# Reshaping a minibinder for a bacterial DUF4286 protein

The target, a bacterial DUF4286 domain-containing protein: MFVFTVRVEMEKSHAEQWYKFMTQKHIQDVLDTNYFEKAELEIVLSDNDETSRFVSRYYFIEMELYERYLTKYAPKLRAEHSELFGDKVKAERTVSELKEYCFT

The starting minibinder, 71 residues long: MIFDIIFKLFLLFNNKYFRIVFEKAKEKRKDDDDDDDRKKKKKVYRYRVYLKDKNGKEIFAFYYDRYKKKQ

A model of the two together, with the target as the first chain:
């Protein structure tokens, strides 16, 4: 299984608007493409009271699914995010493979 | 809205660590007319949403569909 991870940082004044957009629209739109099995949103604990950081994760079973998502849906979904936030939100994107799944 | 409540709780308890997990609801109804009520099963929500603590333990869960207000 693989995970597409987006690490974001923004001025604290934008955090609530960004959080609402993510939870109420964007994450659901990503899942509705049917290329991902599940998503997570993490609020990162910070000792900096000027900025807010979040991590979103989207889980998928094959790299081919992610590549199709990048071609078919990602341009539109990223454009919608950029229309609202532009350069106010800095993002770092990575893809990684989960080597082993533990049962607990 | 419940997501707003979750955010406000995070702001109040800034030393709590959790993740919000969105997964597709497990059950899909058979034919295409699930909103027909004739073969009434519980309505199928698109998402099951839950909070997960730092140890991966599920704390709180609810079903959610952006189209519907009932949770």
């Amino acid at each position: 299984m693989f995970v597409f991870t987006v690490r974001v940082e923004m001025e604290k004044s934008h955090a609530e608007q960004w959080y609402k957009f993510m939870t109420q629209k964007h994450i659901q739109d990503v899942l509705d493409t049917n290329y991902f099995e599940k998503a997570e949103l993490e609020i990162v604990l910070s000792d900096n009271d000027e900025t807010s950081r979040f991590v979103s994760r989207y889980y998928f079973i094959e790299m081919e699914l992610y590549e199709r998502y990048l071609t078919k849906y990602a341009p539109k979904l990223r454009a919608e995010h950029s229309e609202l936030f532009g350069d106010k939100v800095k993002a770092e994107r990575t893809v990684s493979e989960l080597k082993e799944y533990c049962f607990t | 809205m419940i997501f707003d409540i979750i955010f406000k709780l995070f702001l109040l308890f800034n030393n709590k660590y959790f993740r919000i997990v969105f997964e597709k609801a497990k059950e899909k109804r058979k034919d295409d007319d699930d909103d027909d009520d004739r073969k009434k099963k519980k309505k199928v929500y698109r998402y099951r949403v839950y909070l997960k603590d730092k140890n991966g333990k599920e704390i709180f869960a609810f079903y959610y569909d952006r189209y519907k207000k009932k949770q």

Let's begin with the site. The target offered a helical face, including Tyr19, Thr23, Ile27, Gln28, Leu31 and Asp32, beside a strand running through Ala39, Glu40, Leu41, Glu42 and Ile43. The binder paired its first strand with that strand through the backbones of Ile20 and Phe22, and laid Phe3, Phe7 and Phe10 of its helix alongside.

Every structure and outcome here was computed, with no binding measurement behind it. Each trial made its swaps in the binder and was compared with the best design so far, the baseline.

## Trial 1

With serine in place of Arg19 and arginine in place of Tyr47, predicted binding was about as strong as in the baseline, so neither swap was kept. The binder's Ser19 gave up salt bridges to the target's Glu40 and Glu42 but hydrogen-bonded to Glu40. Its Arg47 turned a hydrogen bond with the target's Asp32 into a salt bridge, perhaps offsetting the loss.

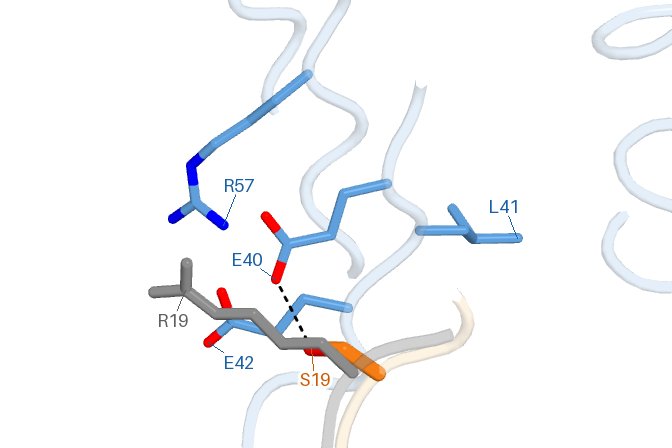
Serine in place of Arg19 near the target's Glu40, Glu42 and Arg57, with the old side chain gray, the new one orange and target residues blue. In every panel, a dashed line is a polar contact in that particular model; the description keeps to bonds found in a majority of the models.

## Trial 2

After alanine replaced Ile20 and leucine replaced Lys52, the binder was expected to bind much as before, and the baseline stood. Ala20 lost the packing on the target's Tyr19 but preserved the backbone pairing with Leu41. Leu52 lost the salt bridge to the target's Glu40. Apparently neither original side chain was essential.

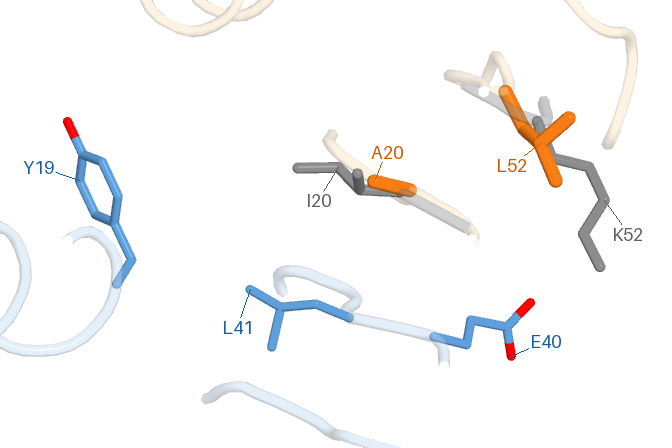
Alanine in place of Ile20 and leucine in place of Lys52, with the target's Tyr19, Glu40 and Leu41.

## Trial 3

Leucine in place of Ile20 and of Lys24, glutamate in place of Arg46, and histidine in place of Arg66 were together predicted to harm binding, and were dropped. Leu24 could not make lysine's hydrogen bonds to the target's Asn34 and Leu31 backbone. His66 offered a hydrogen bond to the target's Asp32, where arginine had formed salt bridges with Asp29 and Asp32. These losses seem likelier causes than position 20, which kept its backbone pairing, or 46, which had no steady contact.

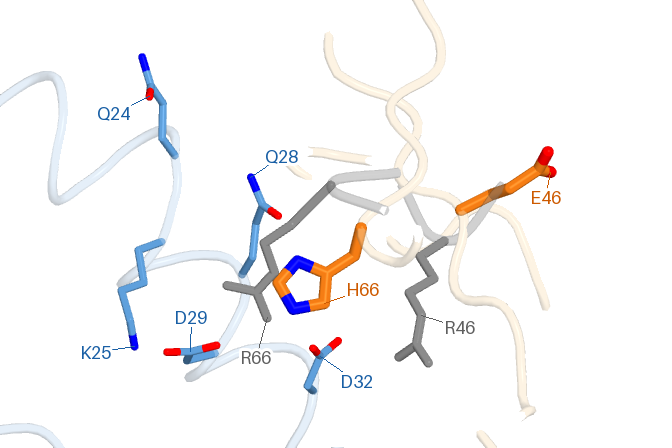
Histidine in place of Arg66 and glutamate in place of Arg46, with the target's Gln28, Asp29 and Asp32.

## Trial 4

With phenylalanine in place of Tyr47 and proline in place of Lys52, predicted binding was far weaker than in the baseline, which stayed. No reliable complex emerged. Phenylalanine lacks the hydroxyl available for hydrogen bonds to the target's Gln28 and Asp32. But position 47 had accepted arginine, and 52 leucine, so I would suspect proline of distorting the binder's strand.

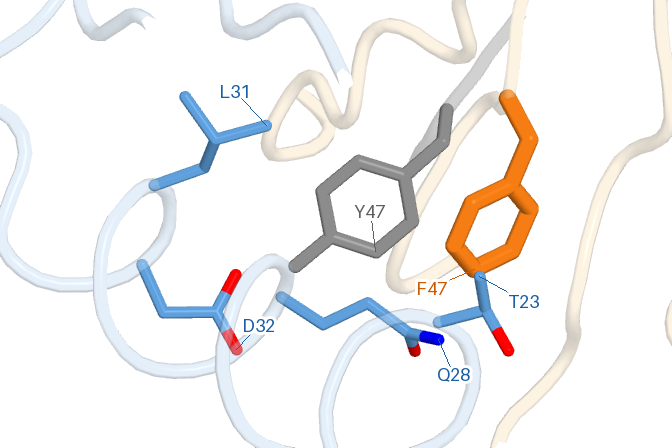
Phenylalanine in place of Tyr47, laid onto the earlier design's pose beside the target's Gln28, Leu31 and Asp32.

## Trial 5

After methionine replaced both Phe7 and Lys52, glutamate replaced Lys16, and lysine replaced Arg19, expected binding hardly moved, and nothing was carried forward. Of the target's Ala15, Glu16, Tyr19 and Phe54, which the ring had touched, Met7 held only Tyr19. The binder's Lys19 kept a salt bridge to the target's Glu40 as Met52 gave one up, and its Glu16 settled against the target's Leu45.

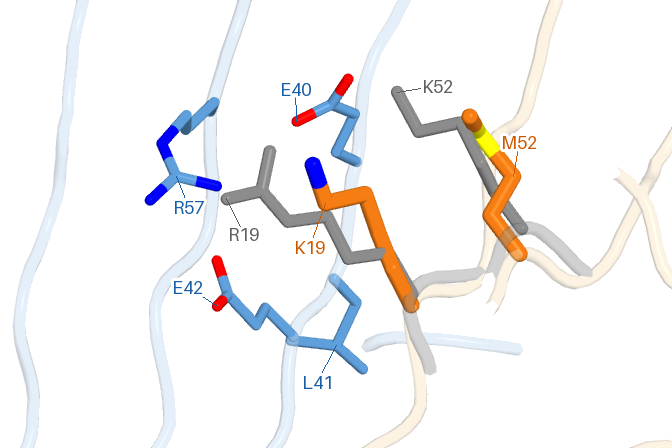
Lysine in place of Arg19 and methionine in place of Lys52, with the target's Glu40, Glu42 and Arg57.

## Trial 6

Tyrosine in place of Phe3, aspartate in place of Val21, and methionine in place of Phe22 were predicted to damage binding severely, and were set aside. The complex was too uncertain to read. In the baseline, Phe3 and Phe22 both lay on the target's Thr23, and Val21 on its Glu40. Aspartate suits strands poorly and would face a like charge, but no single swap can be blamed.

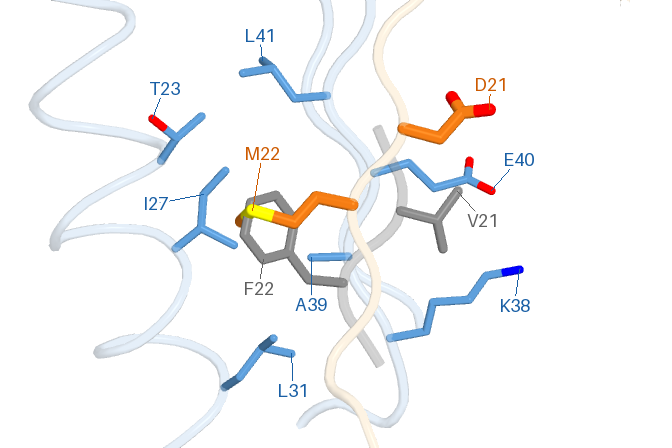
Methionine in place of Phe22 and aspartate in place of Val21, with the target's Thr23, Ile27, Leu31 and Glu40.

## Trial 7

With threonine in place of Phe10, glycine in place of Arg19, and tyrosine in place of Phe22, modelled binding roughly matched the baseline, which remained. Tyr22 added a hydrogen bond to the target's Thr23 backbone and reached Gln28 and Leu31. Meanwhile Gly19 shed arginine's salt bridges, and Thr10 kept the target's Ile43 but lost Leu45. Gains and losses may have cancelled.

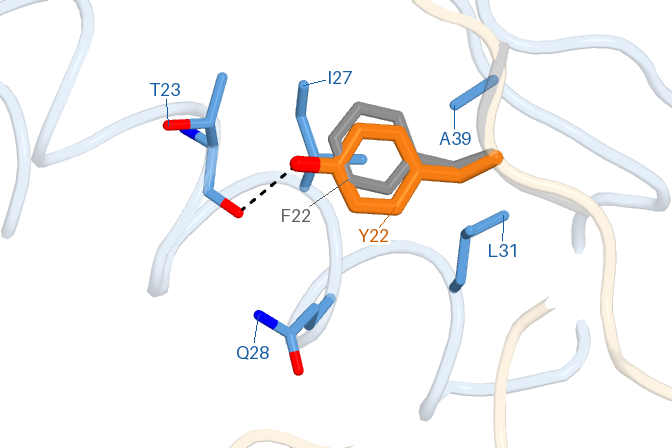
Tyrosine in place of Phe22, with the target's Thr23, Ile27, Gln28 and Leu31.

## Trial 8

After tyrosine replaced Phe7, glutamate replaced Val21, and aspartate replaced Glu23, the binder was predicted to hold on about as before, so we kept the baseline. Tyr7 retained the target's Glu16 and Tyr19 but lost Ala15 and Phe54. Glu21 gained a salt bridge to the target's Lys38 while sitting near its Glu40, a mixed electrostatic bargain. Asp23, like its predecessor, only grazed that lysine.

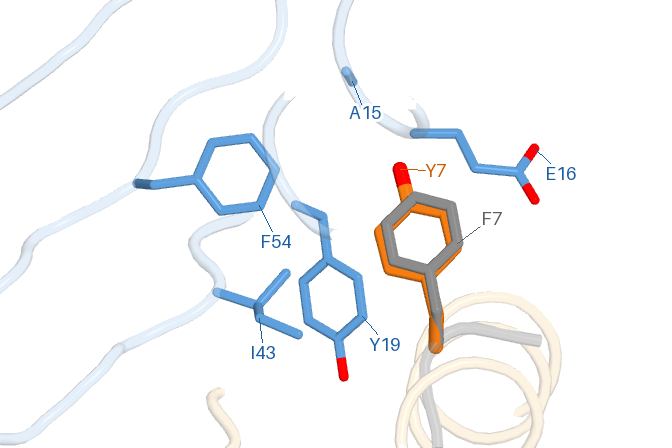
Tyrosine in place of Phe7, with the target's Glu16, Tyr19, Ile43 and Phe54.

## Trial 9

Leucine in place of both Phe7 and Phe22 was predicted to be highly detrimental to binding, and was discarded. No trustworthy arrangement of the pair was found. The rings had covered the target's Tyr19 and Phe54 at one end, and Thr23 and Ile27 at the other. Shorter, branched side chains may have fitted these patches poorly, though we can't separate the two effects.

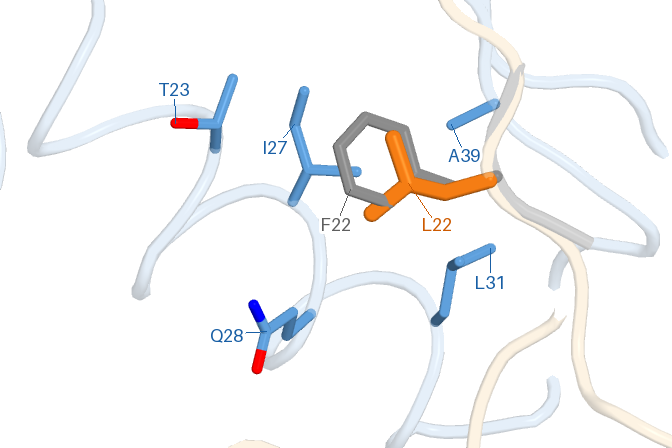
Leucine in place of Phe22, with the target's Thr23, Ile27 and Leu31.

## Trial 10

With methionine in place of Phe7, glutamate in place of Lys8, leucine in place of Lys16, and isoleucine in place of Tyr47, computed binding was level with the baseline, and the swaps were not kept. Met7 again touched only the target's Tyr19, Ile47 lost steady contact, and positions 8 and 16 contributed little. Neighbours may have compensated: the binder's Phe18 moved onto the target's Tyr19 and Phe54, and its Tyr45 hydrogen-bonded to the target's Gln28 backbone.

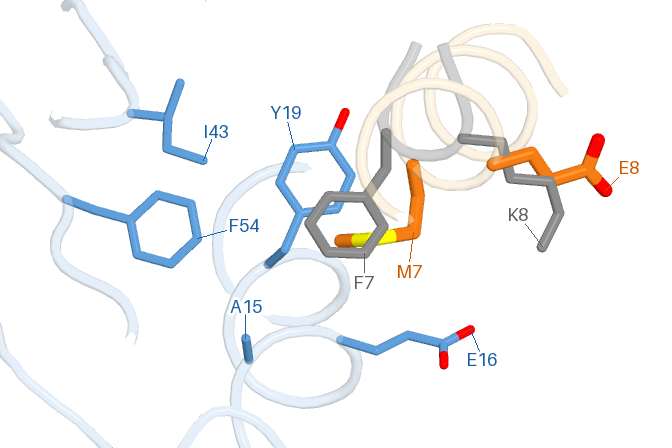
Methionine in place of Phe7 and glutamate in place of Lys8, with the target's Glu16, Tyr19 and Phe54.

## Trial 11

After tyrosine replaced Phe7 and methionine replaced Phe22, the binder was predicted to bind tighter, and this became the baseline. Tyr7 exchanged the target's Ala15 for Ile43 while holding Glu16, Tyr19 and Phe54. Flexible Met22 left the target's Thr23 and lay along Ile27, Gln28 and Leu31, with its backbone pairing intact. Both swaps had appeared before without a gain, so their value seems to depend on their company.

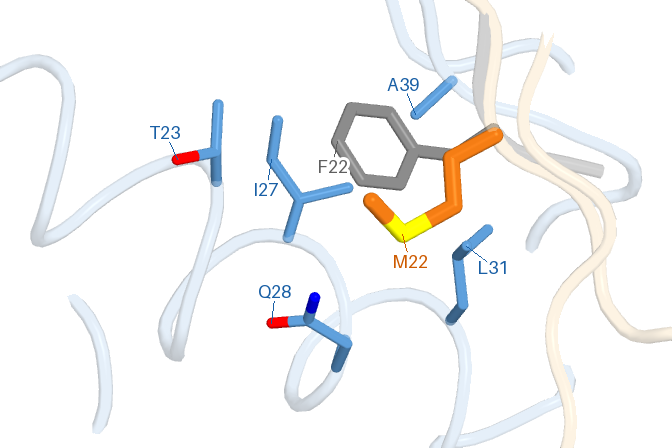
Methionine in place of Phe22, with the target's Ile27, Gln28, Leu31 and Ala39.

## Trial 12

Isoleucine in place of Phe10, with arginine in place of both Tyr17 and Tyr45, was predicted to benefit binding, and all were carried forward. Neither tyrosine had steady contact in the baseline. Now Arg45 formed a salt bridge with the target's Asp32. Ile10 kept the target's Ile43 and released Leu45, which the binder's Arg17 and Asn14 took up. Added positive charge plausibly suited this acidic site.

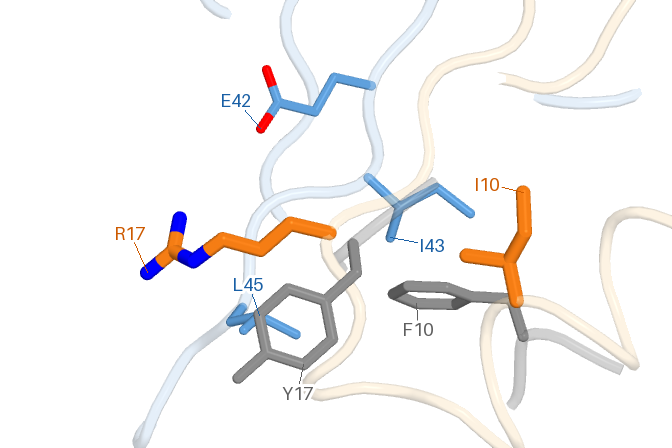
Isoleucine in place of Phe10 and arginine in place of Tyr17, with the target's Glu42, Ile43 and Leu45.

## Trial 13

With phenylalanine in place of Tyr7 and tyrosine in place of Arg19, predicted binding was weaker than in the baseline, which we retained. Phe7 lost the target's Ile43. The binder's Tyr19 hydrogen-bonded to the target's Glu42 but could not replace the salt bridges. Since serine and glycine had been tolerated there, lost charge alone is an incomplete explanation.

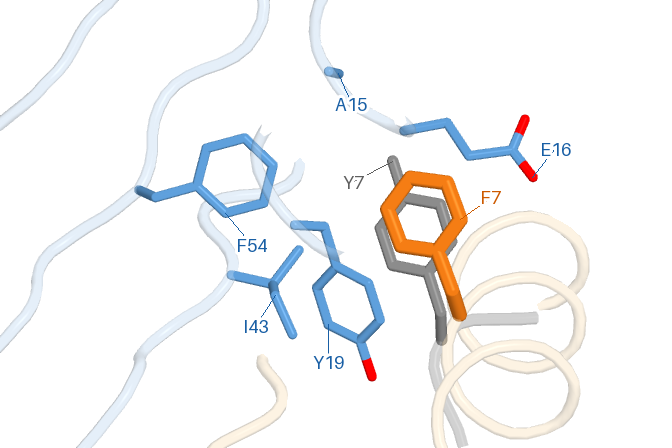
Phenylalanine in place of Tyr7, with the target's Tyr19, Ile43 and Phe54.

## Trial 14

After arginine replaced Ile6 and histidine replaced Arg19, the binder was expected to bind far more loosely, and both swaps were dropped. Its placement became unreliable. Mostly neutral histidine would be a poor partner for the target's Glu40 and Glu42, though other uncharged residues had passed there. Ile6 had only brushed the target's Tyr19, so arginine may instead have disturbed the binder's own packing.

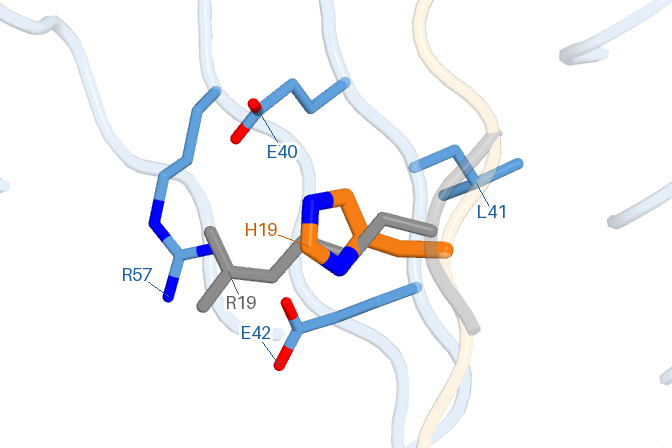
Histidine in place of Arg19, with the target's Glu40, Glu42 and Arg57.

## Trial 15

Leucine in place of Phe3, glutamine in place of Asn14, arginine in place of Lys24, and tryptophan in place of Arg45 were predicted to hurt binding badly, leaving the baseline unchanged. There was no credible complex to inspect. The original residues had engaged the target's Thr23, Leu45, Asn34 and Asp32, respectively. Tryptophan cannot form arginine's salt bridge, but any of the swaps could have contributed.

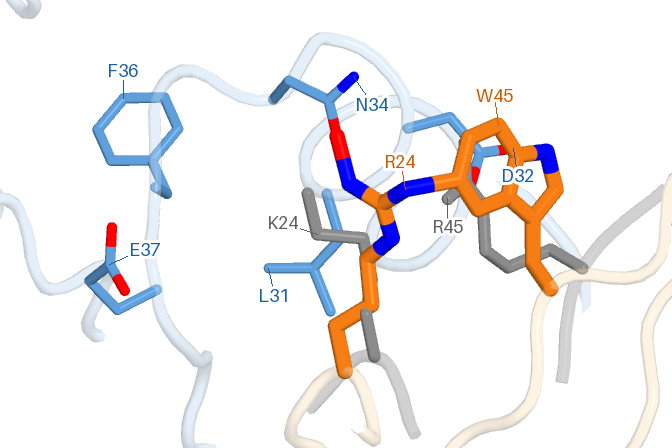
Arginine in place of Lys24 and tryptophan in place of Arg45, with the target's Leu31, Asp32 and Asn34.

## Trial 16

With glutamine in place of Met1, serine in place of Asn15, lysine in place of Asp36, and glutamate in place of Asp65, predicted binding was stronger, giving a new baseline. None of these positions did more than graze the target, before or after. The binder's Tyr47 shifted its packing from the target's Leu31 to Asp32, but the contacts don't explain the gain.

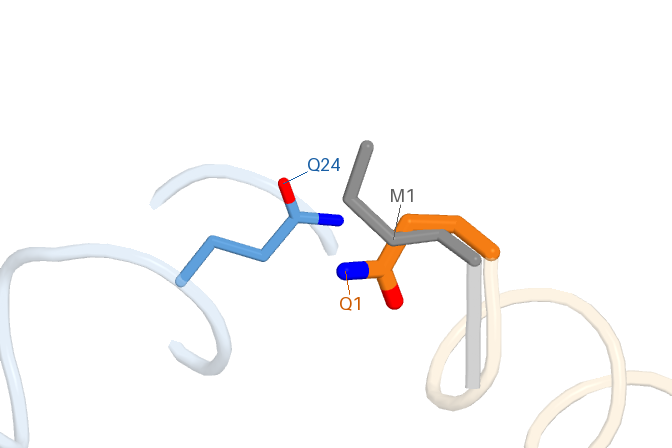
Glutamine in place of Met1, with the target's Gln24.

## Trial 17

After isoleucine replaced Arg17, lysine replaced Glu23, and histidine replaced Lys24, the binder was predicted to bind much more loosely, and the baseline held. Arg17 had by now formed a salt bridge with the target's Glu42, which Ile17 lost. Lys23 brought a like charge beside the target's Lys38, and His24 hydrogen-bonded to the target's Asp32 instead of Asn34. Poorer charge matching is a reasonable reading.

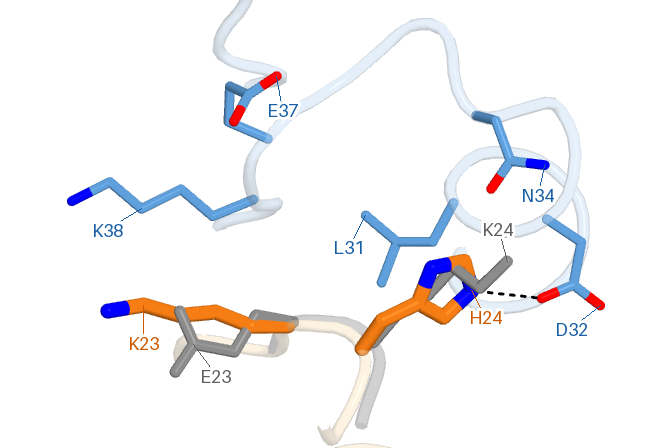
Histidine in place of Lys24 and lysine in place of Glu23, with the target's Asp32, Asn34 and Lys38.

## The resulting design

The best design came from trial 16 and also carried the swaps of trials 11 and 12. It had a confidently modelled interface and was predicted to bind far better than the start.

Its sequence: QIFDIIYKLILLFNSKRFRIVMEKAKEKRKDDDDDKDRKKKKKVRRYRVYLKDKNGKEIFAFYYERYKKKQ

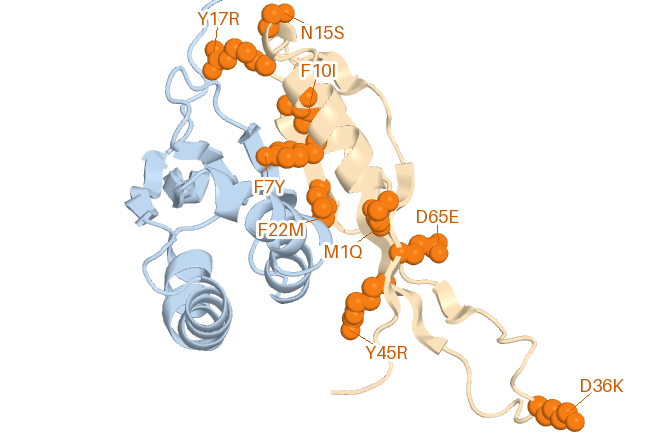
The whole final complex, with the target pale blue, the binder pale orange, and side chains that differ from the start as orange spheres.

## What this target wants

The predictions favored a strand paired with the target's Ala39 and Leu41 through binder positions 22 and 20, flanked by hydrophobic packing. The best combination put the binder's Tyr7 against the target's Tyr19, Ile43 and Phe54, and its Met22 along the target's Ile27 and Leu31. Phe3 stayed on the target's Thr23, and a medium-sized side chain at position 10 sufficed for Ile43.

Around that core, they favored positive charge: binder arginines at 17 and 19 for the target's Glu42 and Glu40, and at 45 and 66 for its Asp32 and Asp29. Positions 19, 47 and 52 had some latitude, whereas every variant that replaced Phe3 or Lys24 fared worse.

They argued against leucine at 7 and 22 together, proline at 52, aspartate at 21, a ring at 19, and positive charge at 6 or at 23, beside the target's Lys38. Because swaps always came in groups, these remain cautions about combinations, each still to be tested alone.